# A nanobody against a DUF1310 protein from Gemella sanguinis

The binder covers a surface of this DUF1310 domain-containing protein where a helical stretch near the N-terminus, neighbouring strands and an exposed loop come together.

Target sequence: MQAEDIKLTLKQIVESKEVKDLSEQLFKRLDEAALTPNGKIKTYRIDENVLKVNPMGGISLRFIINDDEDIVLGTVLNLFSEEKGLEFGALSRSPEFNKLIG

Starting nanobody: QVQLVESGGGLVQPGGSLRLSCAASGFTVSRRVMAWFRQAPGKEREGVSWLIGPVGVTTYVDSVKDRFTISRHNANNTVYLQMNMLKPEDTAIYYCAAMTRLRNFYDPDNYDYWGQGTQVTVSS

Predicted starting complex, target first:
């Protein structure tokens, strides 16, 4: 088993329907019109370069917003939450993200 | 307490099929990483298939891809391994395993719970 194999599987996890649904819920909580032409958050993608298993558990991930590498939102995906099962931890918001929502 | 019980192993001819079962108690399979590992005589234990419960993602070692399918039945809290087109090289003791914290799931040392194994023998 290779480090590249785990990264491919992590990519599959974060691109799953369950994680996409969770991500959409998060973005709409931050921007009610998210992922529509009227939203501040119009598109997102996962930054594959930072995708990894977090040493304290979960998957470290970063969203790149509106295809602008300065507008980023970082978090940890927790798969084994007792209450919710699948959930995001605390958010790390770039200055440009704060200006966008702002 | 956590328990994993494998069943469904046996003797089968090359080209045949078997379905392994892993009945779990003490946790919910849909909320954990579940895996099948196998160990052939004189060889190291190797990963076979993985099911990332919360998101339903599955993956396989290359040698069994397109022949084996991991699945689960949540009402029975059971994970399955459907093994088709079996080869003599698939002969091994097959183990079910569960991980309580997400770590490198390809590394058997990261699995906290193991069944006792079920023998699969592929021989004419």
């Amino acid at each position: 088993m290779q480090a590249e194999d785990i990264k491919l599987t992590l990519k599959q996890i974060v691109e799953s329907k369950e994680v996409k649904d969770l991500s959409e819920q998060l973005f709409k909580r931050l921007d009610e019109a998210a992922l529509t032409p009227n939203g501040k958050i119009k598109t997102y993608r996962i930054d594959e370069n930072v995708l990894k298993v977090n040493p304290m558990g979960g998957i470290s991930l970063r969203f790149i917003i509106n295809d602008d590498e300065d507008i980023v939102l970082g978090t940890v995906l927790n798969l084994f939450s007792e209450e919710k099962g699948l959930e995001f931890g605390a958010l790390s918001r770039s200055p440009e993200f704060n200006k966008l929502i702002g | 307490q956590v328990q994993l019980v494998e069943s469904g192993g046996g003797l089968v001819q090359p080209g045949g099929s078997l379905r392994l079962s892993c009945a779990a108690s003490g946790f919910t399979v849909s909320r954990r990483v579940m895996a099948w590992f196998r160990q052939a005589p004189g060889k190291e234990r190797e990963g076979v298939s993985w099911l990332i419960g919360p998101v339903g993602v599955t993956t396989y070692v290359d040698s069994v891809k397109d022949r084996f399918t991991i699945s689960r039945h949540n009402a029975n809290n059971t994970v399955y391994l459907q093994m088709n087109m079996l080869k003599p090289e698939d002969t091994a003791i097959y183990y079910c395993a569960a991980m309580t914290r997400l770590r490198n799931f390809y590394d058997p040392d990261n699995y906290d719970y193991w069944g006792q194994g079920t023998q699969v023998t592929v021989s004419s």

Residues are numbered sequentially along each chain, without an antibody numbering scheme. All structures and outcomes here are computed, and none has been confirmed by experiment. Each step alters the baseline, the best design so far, and substitutions are always in the binder.

## Around the target loop and helix

Q: Binder R31, in CDR1, hydrogen-bonds to the backbone of target S81 and E82, while I52, in CDR2, rests on target I13. What do R31T and I52L do?

A: They bring a predicted loss. L52 touches target T9 and I13, but T31 only grazes the target loop, probably too short to make arginine's bonds. Either substitution could be responsible.

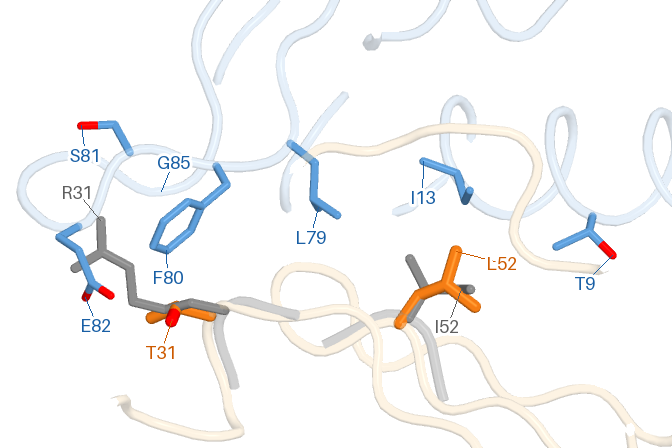
R31T and I52L near target T9, I13, S81 and E82, with old side chains gray, new ones orange and target residues blue. These views use one predicted model apiece and draw its polar contacts as dashes; the text goes by what most predictions agree on, which may be fewer bonds.

Q: P54, in CDR2, lies against target L79 and F80, and R101, in CDR3, brushes target P55, M56, G57 and F80. How do P54S and R101A fare?

A: The prediction is essentially unchanged, so the baseline stays. S54 touches target L86 instead, and A101 has no lasting contact. New backbone hydrogen bonds from binder T28 and L102 may offset the lost packing.

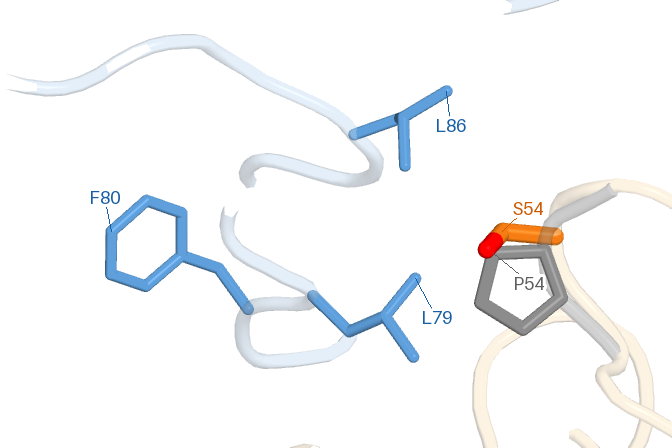
P54S beside target L79, F80 and L86.

Q: R31 bonds to the target loop's backbone, and F105, in CDR3, sits on target I6 and T9. What follows from R31S with F105H?

A: A predicted loss follows. H105 keeps the same neighbours, while S31 gives up the hydrogen bonds. Short reach is a plausible cause, though the more polar histidine may contribute.

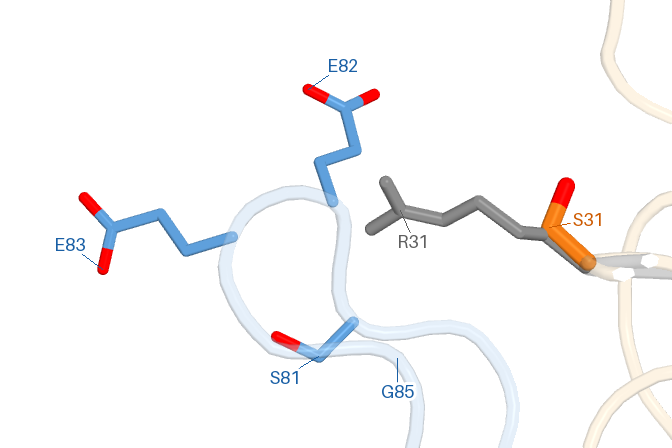
R31S near target S81 and E82.

Q: P54 and R101 both border target F80. What happens with P54F and R101F?

A: Neither gain nor loss is predicted, and the baseline holds. F54 meets target L79 and L86, while F101 hardly engages. Binder R32 gains a salt bridge to target E82 as R31 loses its bond to target S81, changes that may cancel.

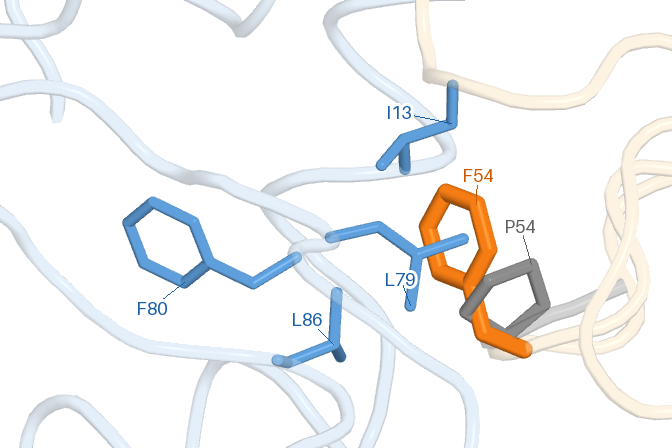
P54F among target I13, L79, F80 and L86.

## The target strands and their surroundings

Q: In CDR3, L102 contacts target G58, I59 and F80, and N104 contacts target I6. What comes of L102F and N104F?

A: The result is a predicted gain, and both join the baseline. F102 extends to target L10, I13, V53 and L79 and forms a backbone hydrogen bond with target G58, while F104 stays on target I6. The larger ring at 102 seems to fill a hydrophobic hollow, although this step cannot separate the two.

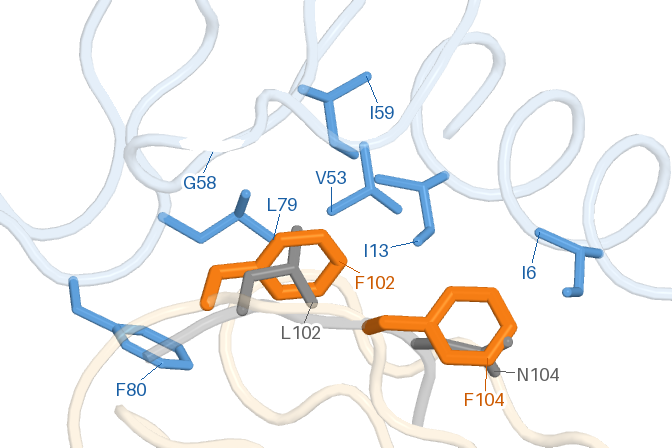
L102F and N104F with target I6, I13, V53, G58, I59, L79 and F80.

Q: R31 holds the backbone of target S81 and E82, and V57, in CDR2, leans on target Q12 and I13. How does R31Y with V57S turn out?

A: The predicted loss is large. The complex cannot be placed reliably, so there are no contacts to interpret. Disturbing the loop and helix contacts together may be too much.

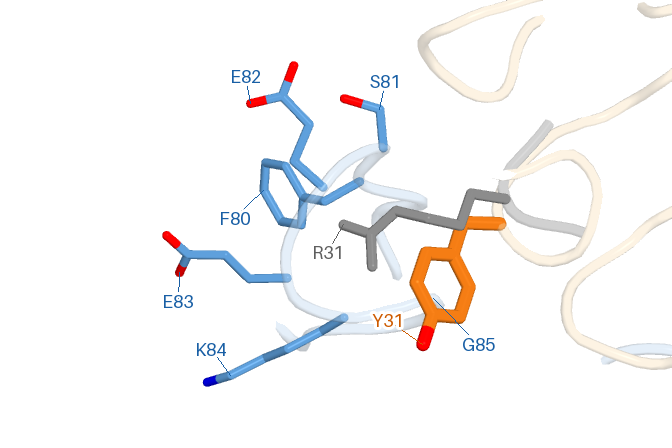
R31Y near target F80, S81 and E82.

Q: F102 sits among target L10, I13, V53, G58, I59, L79 and F80. What does F102Y do?

A: It gives a predicted loss. Y102 keeps the backbone bond but leaves target L10, I13 and V53, and binder R31 loses its loop bonds. The added hydroxyl probably fits poorly among nonpolar side chains.

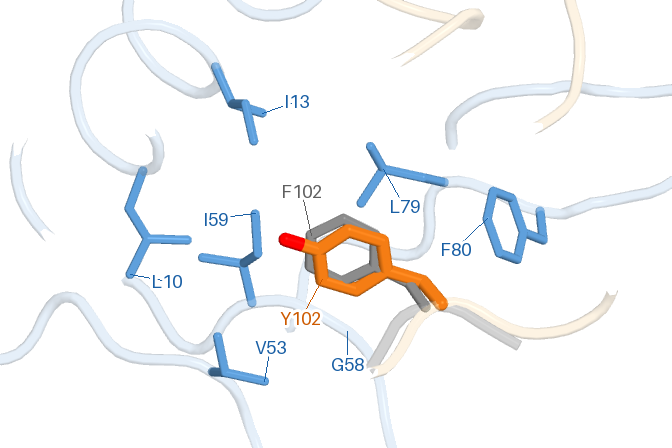
F102Y among target L10, I13, V53, I59, L79 and F80.

## CDR2 and CDR1

Q: I52 touches target I13, and P54 now spans target L79, F80 and L86. What about I52V and P54F?

A: A loss is predicted. V52 still reaches target I13, but F54 lies against target G85 and L86, away from L79 and F80. Thinner packing at either position could explain it.

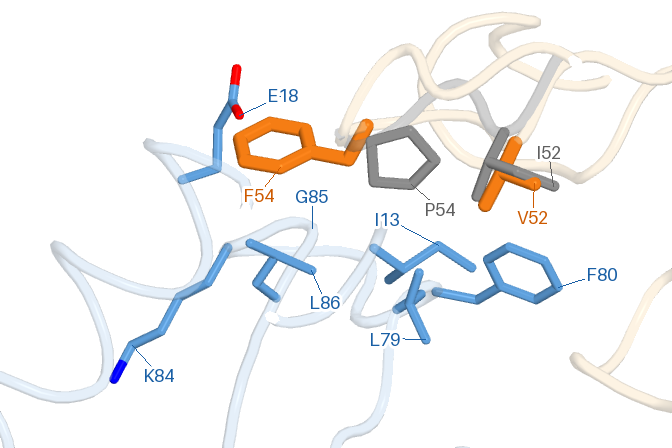
I52V and P54F near target I13, L79, F80, G85 and L86.

Q: R31 still bonds to target S81 and E82. What does R31Y do alone?

A: Alone it causes a predicted loss. Y31 rests on target S81 without hydrogen bonding, and binder V33 and P54 leave target F80. The earlier pairing fared worse, which suggests that V57S added its own cost.

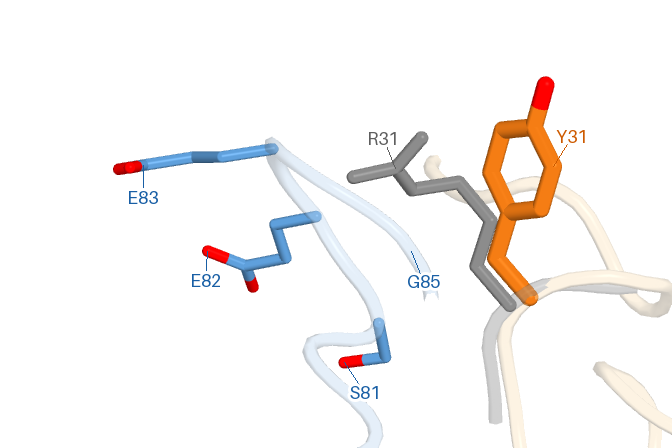
R31Y beside target S81 and E82.

Q: R32, in CDR1, lies against target F80, which T100, in CDR3, just brushes. What is the effect of R32Y and T100I?

A: Together they yield a predicted gain and are carried forward. Y32 stays on target F80, I100 remains marginal, and binder F102 loses its backbone bond to target G58. A less polar setting may suit that target phenylalanine, but the contacts do not clearly explain the gain or assign it to either substitution.

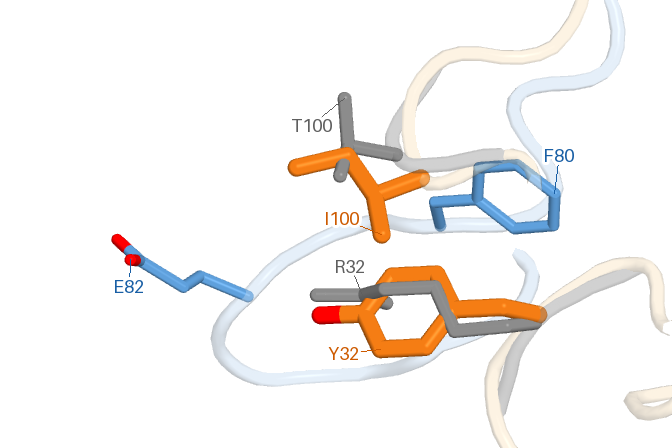
R32Y and T100I near target F80 and E82.

## The rim of the target loop

Q: In this baseline R31 bonds to the backbone of target S81, and F105 contacts target T9. How do R31K and F105Y fare?

A: They produce a large predicted loss. Y105 adds contact with target I6 and a hydrogen bond to target T9, but K31 merely skims the loop. Positive charge alone may not replace arginine's branched hydrogen-bonding group, though the new tyrosine could share the blame.

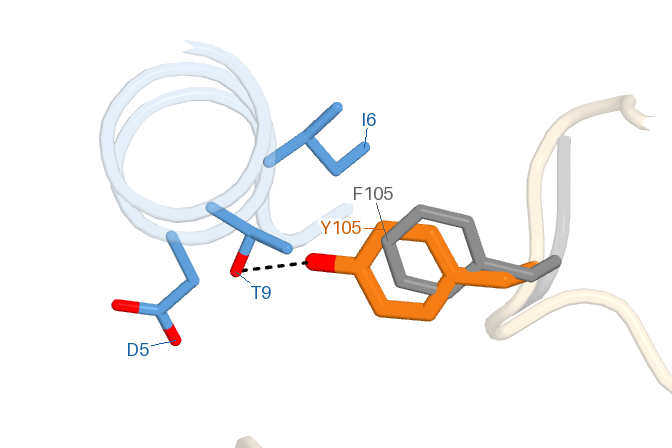
F105Y beside target D5, I6 and T9.

Q: P54 covers target L79, F80 and L86, while R101 grazes target M56 and F80. What do P54V and R101Y bring?

A: The outcome is a predicted loss. Y101 settles against target G57 and F80, while V54 keeps only target L86. Serine at 54 was similarly limited in a neutral step, so the contacts leave the cause open.

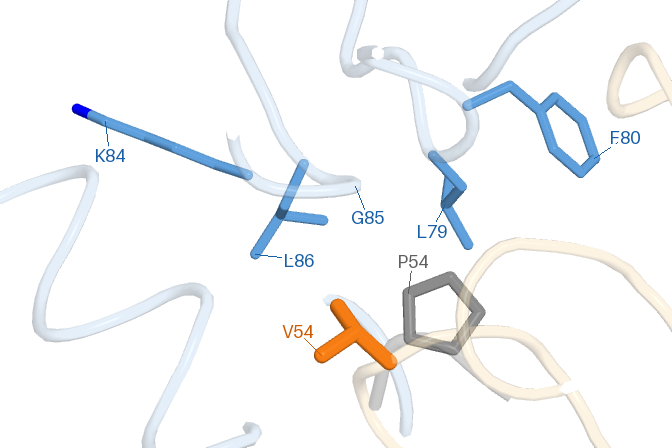
P54V near target L79, F80 and L86.

Q: Y32 rests on target F80, and F102 on target V53, G58, I59, L79 and F80. What happens with Y32N and F102Y?

A: This pair gives a predicted loss. N32 hydrogen-bonds to target S81, which binder R31 releases, and Y102 retains only target G58 and L79. The new polar bonds apparently fail to make up for lost packing around target F80.

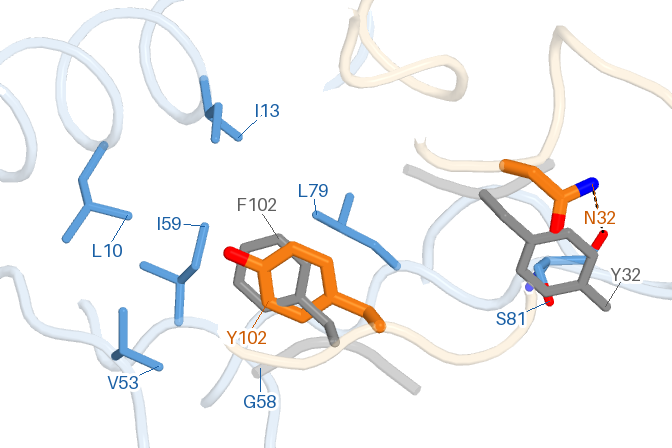
Y32N and F102Y with target V53, G58, I59, L79 and S81.

## The edge of the target helix

Q: F104 now touches target I6 and V53. What does F104I change?

A: Predicted binding stays about level, and the baseline is kept. I104 touches only target V53, and binder F102 regains its backbone bond to target G58. A ring seems unnecessary at 104.

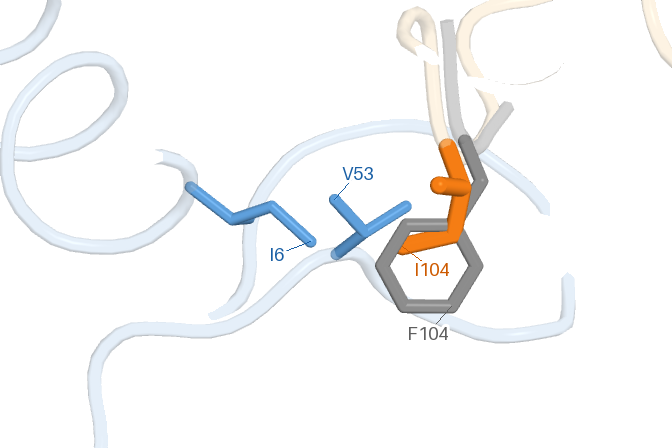
F104I beside target I6 and V53.

Q: T58, in CDR2, grazes target Q12, and F104 contacts target I6 and V53. What comes of T58P and F104Y?

A: A large loss is predicted, with no trustworthy arrangement of the complex. Proline might distort the CDR2 backbone, or the hydroxyl might fit badly, but neither idea can be checked here.

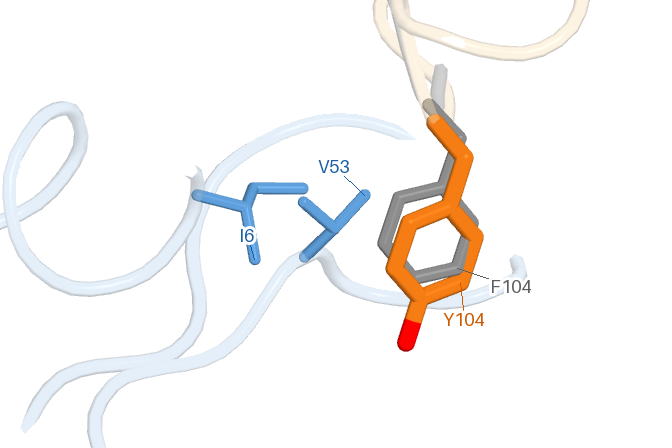
F104Y near target I6 and V53.

Q: F104N restores the starting residue in place of the ring on target I6 and V53. How does it do?

A: It makes a predicted gain and enters the baseline. N104 touches target I6, binder F105 extends to target I6 and I13, and binder D62 no longer sits near the like-charged target D5. The smaller residue may let CDR3 settle better, which also points to L102F as the source of that earlier paired gain.

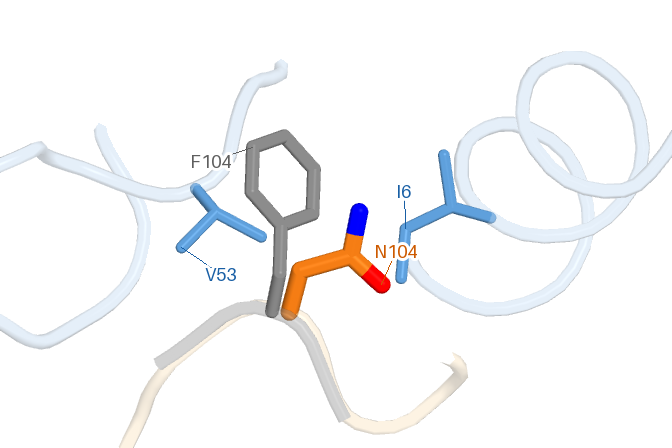
F104N beside target I6 and V53.

## Along the helix and across to the loop

Q: I52 rests on target I13. What does I52L do by itself?

A: The predicted loss is large. L52 still touches target I13, but binder V55 loses target S16 and binder F105 loses target I13. Leucine is the same size with different branching, so shape probably matters for seating the neighbours.

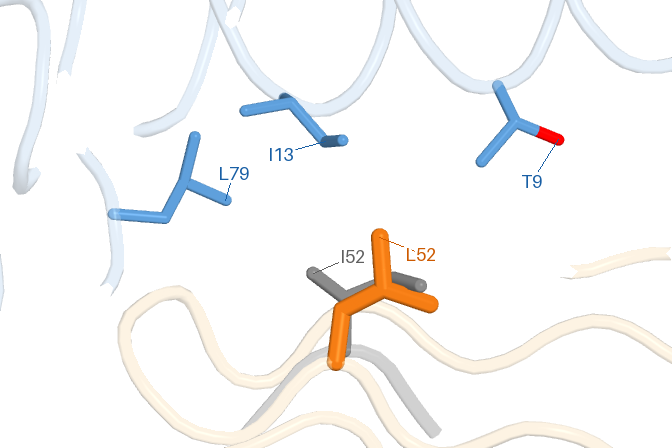
I52L near target T9, I13 and L79.

Q: Y106, in CDR3, lies on target D5 and I6 and hydrogen-bonds to target T9. What follows from Y106T?

A: No clear change is predicted, so tyrosine stays. T106 touches target M1 and I6, and binder T59 takes up a hydrogen bond to target T9, perhaps compensating.

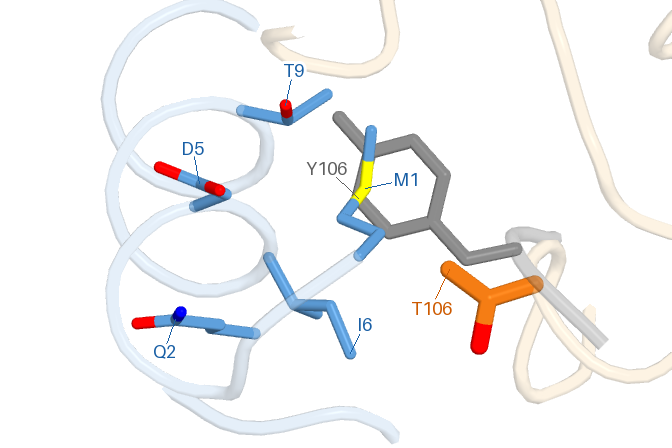
Y106T beside target M1, D5, I6 and T9.

Q: R31 bonds to the backbone of target S81 and E82 and also lies against E82. What does R31G do?

A: It leads to a large predicted loss. G31 scarcely meets the loop, and binder Y32, V33 and P54 all leave target F80. Arginine probably helps hold this whole patch in place.

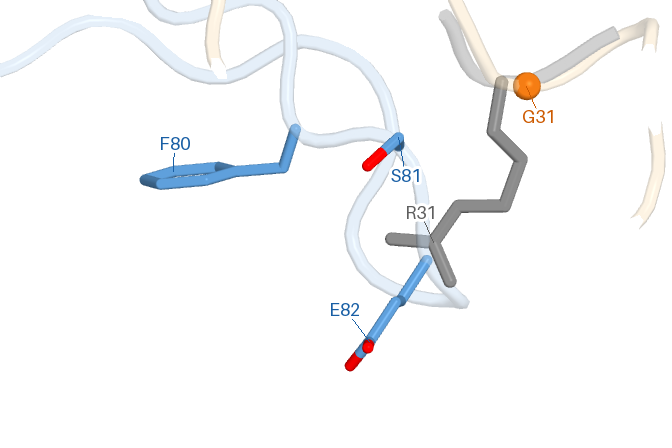
R31G near target F80, S81 and E82.

## What this target wants from a binder

The best design carries R32Y, T100I and L102F. It shows a large predicted gain over the start, with a confidently modelled interface.

Final nanobody: QVQLVESGGGLVQPGGSLRLSCAASGFTVSRYVMAWFRQAPGKEREGVSWLIGPVGVTTYVDSVKDRFTISRHNANNTVYLQMNMLKPEDTAIYYCAAMIRFRNFYDPDNYDYWGQGTQVTVSS

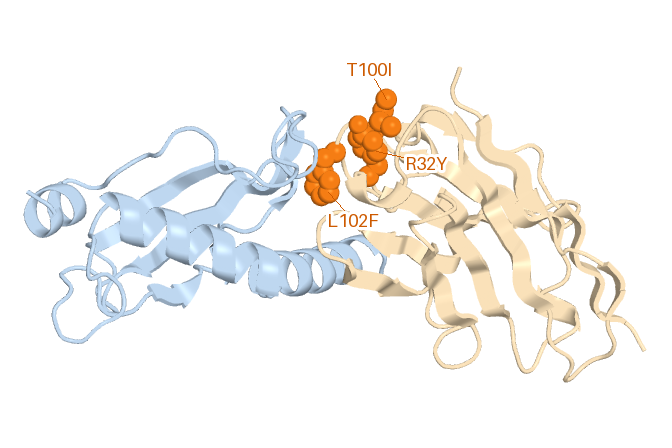
The whole final complex, with the target pale blue, the binder pale orange and side chains that differ from the start as orange spheres.

The predictions favor arginine at binder position 31, reaching the backbone of target S81 and E82, and phenylalanine at 102, set against target V53, G58, I59, L79 and F80. They favor isoleucine at 52 on target I13, with binder V55, V57 and F105 adding nonpolar contact there. Binder Y32, V33 and P54 surround target F80, though the benefit of Y32 is known only together with I100.

At 104, asparagine is preferred to phenylalanine. Position 106 tolerates threonine, and 54 and 101 accept some paired changes without improving. The predictions argue against replacing R31, even to lysine in the pairing tried, against a hydroxyl on the ring at 102, and against leucine at 52. V57S, T58P, F104Y and F105Y warrant caution, since each appears only in a pair with a large predicted loss.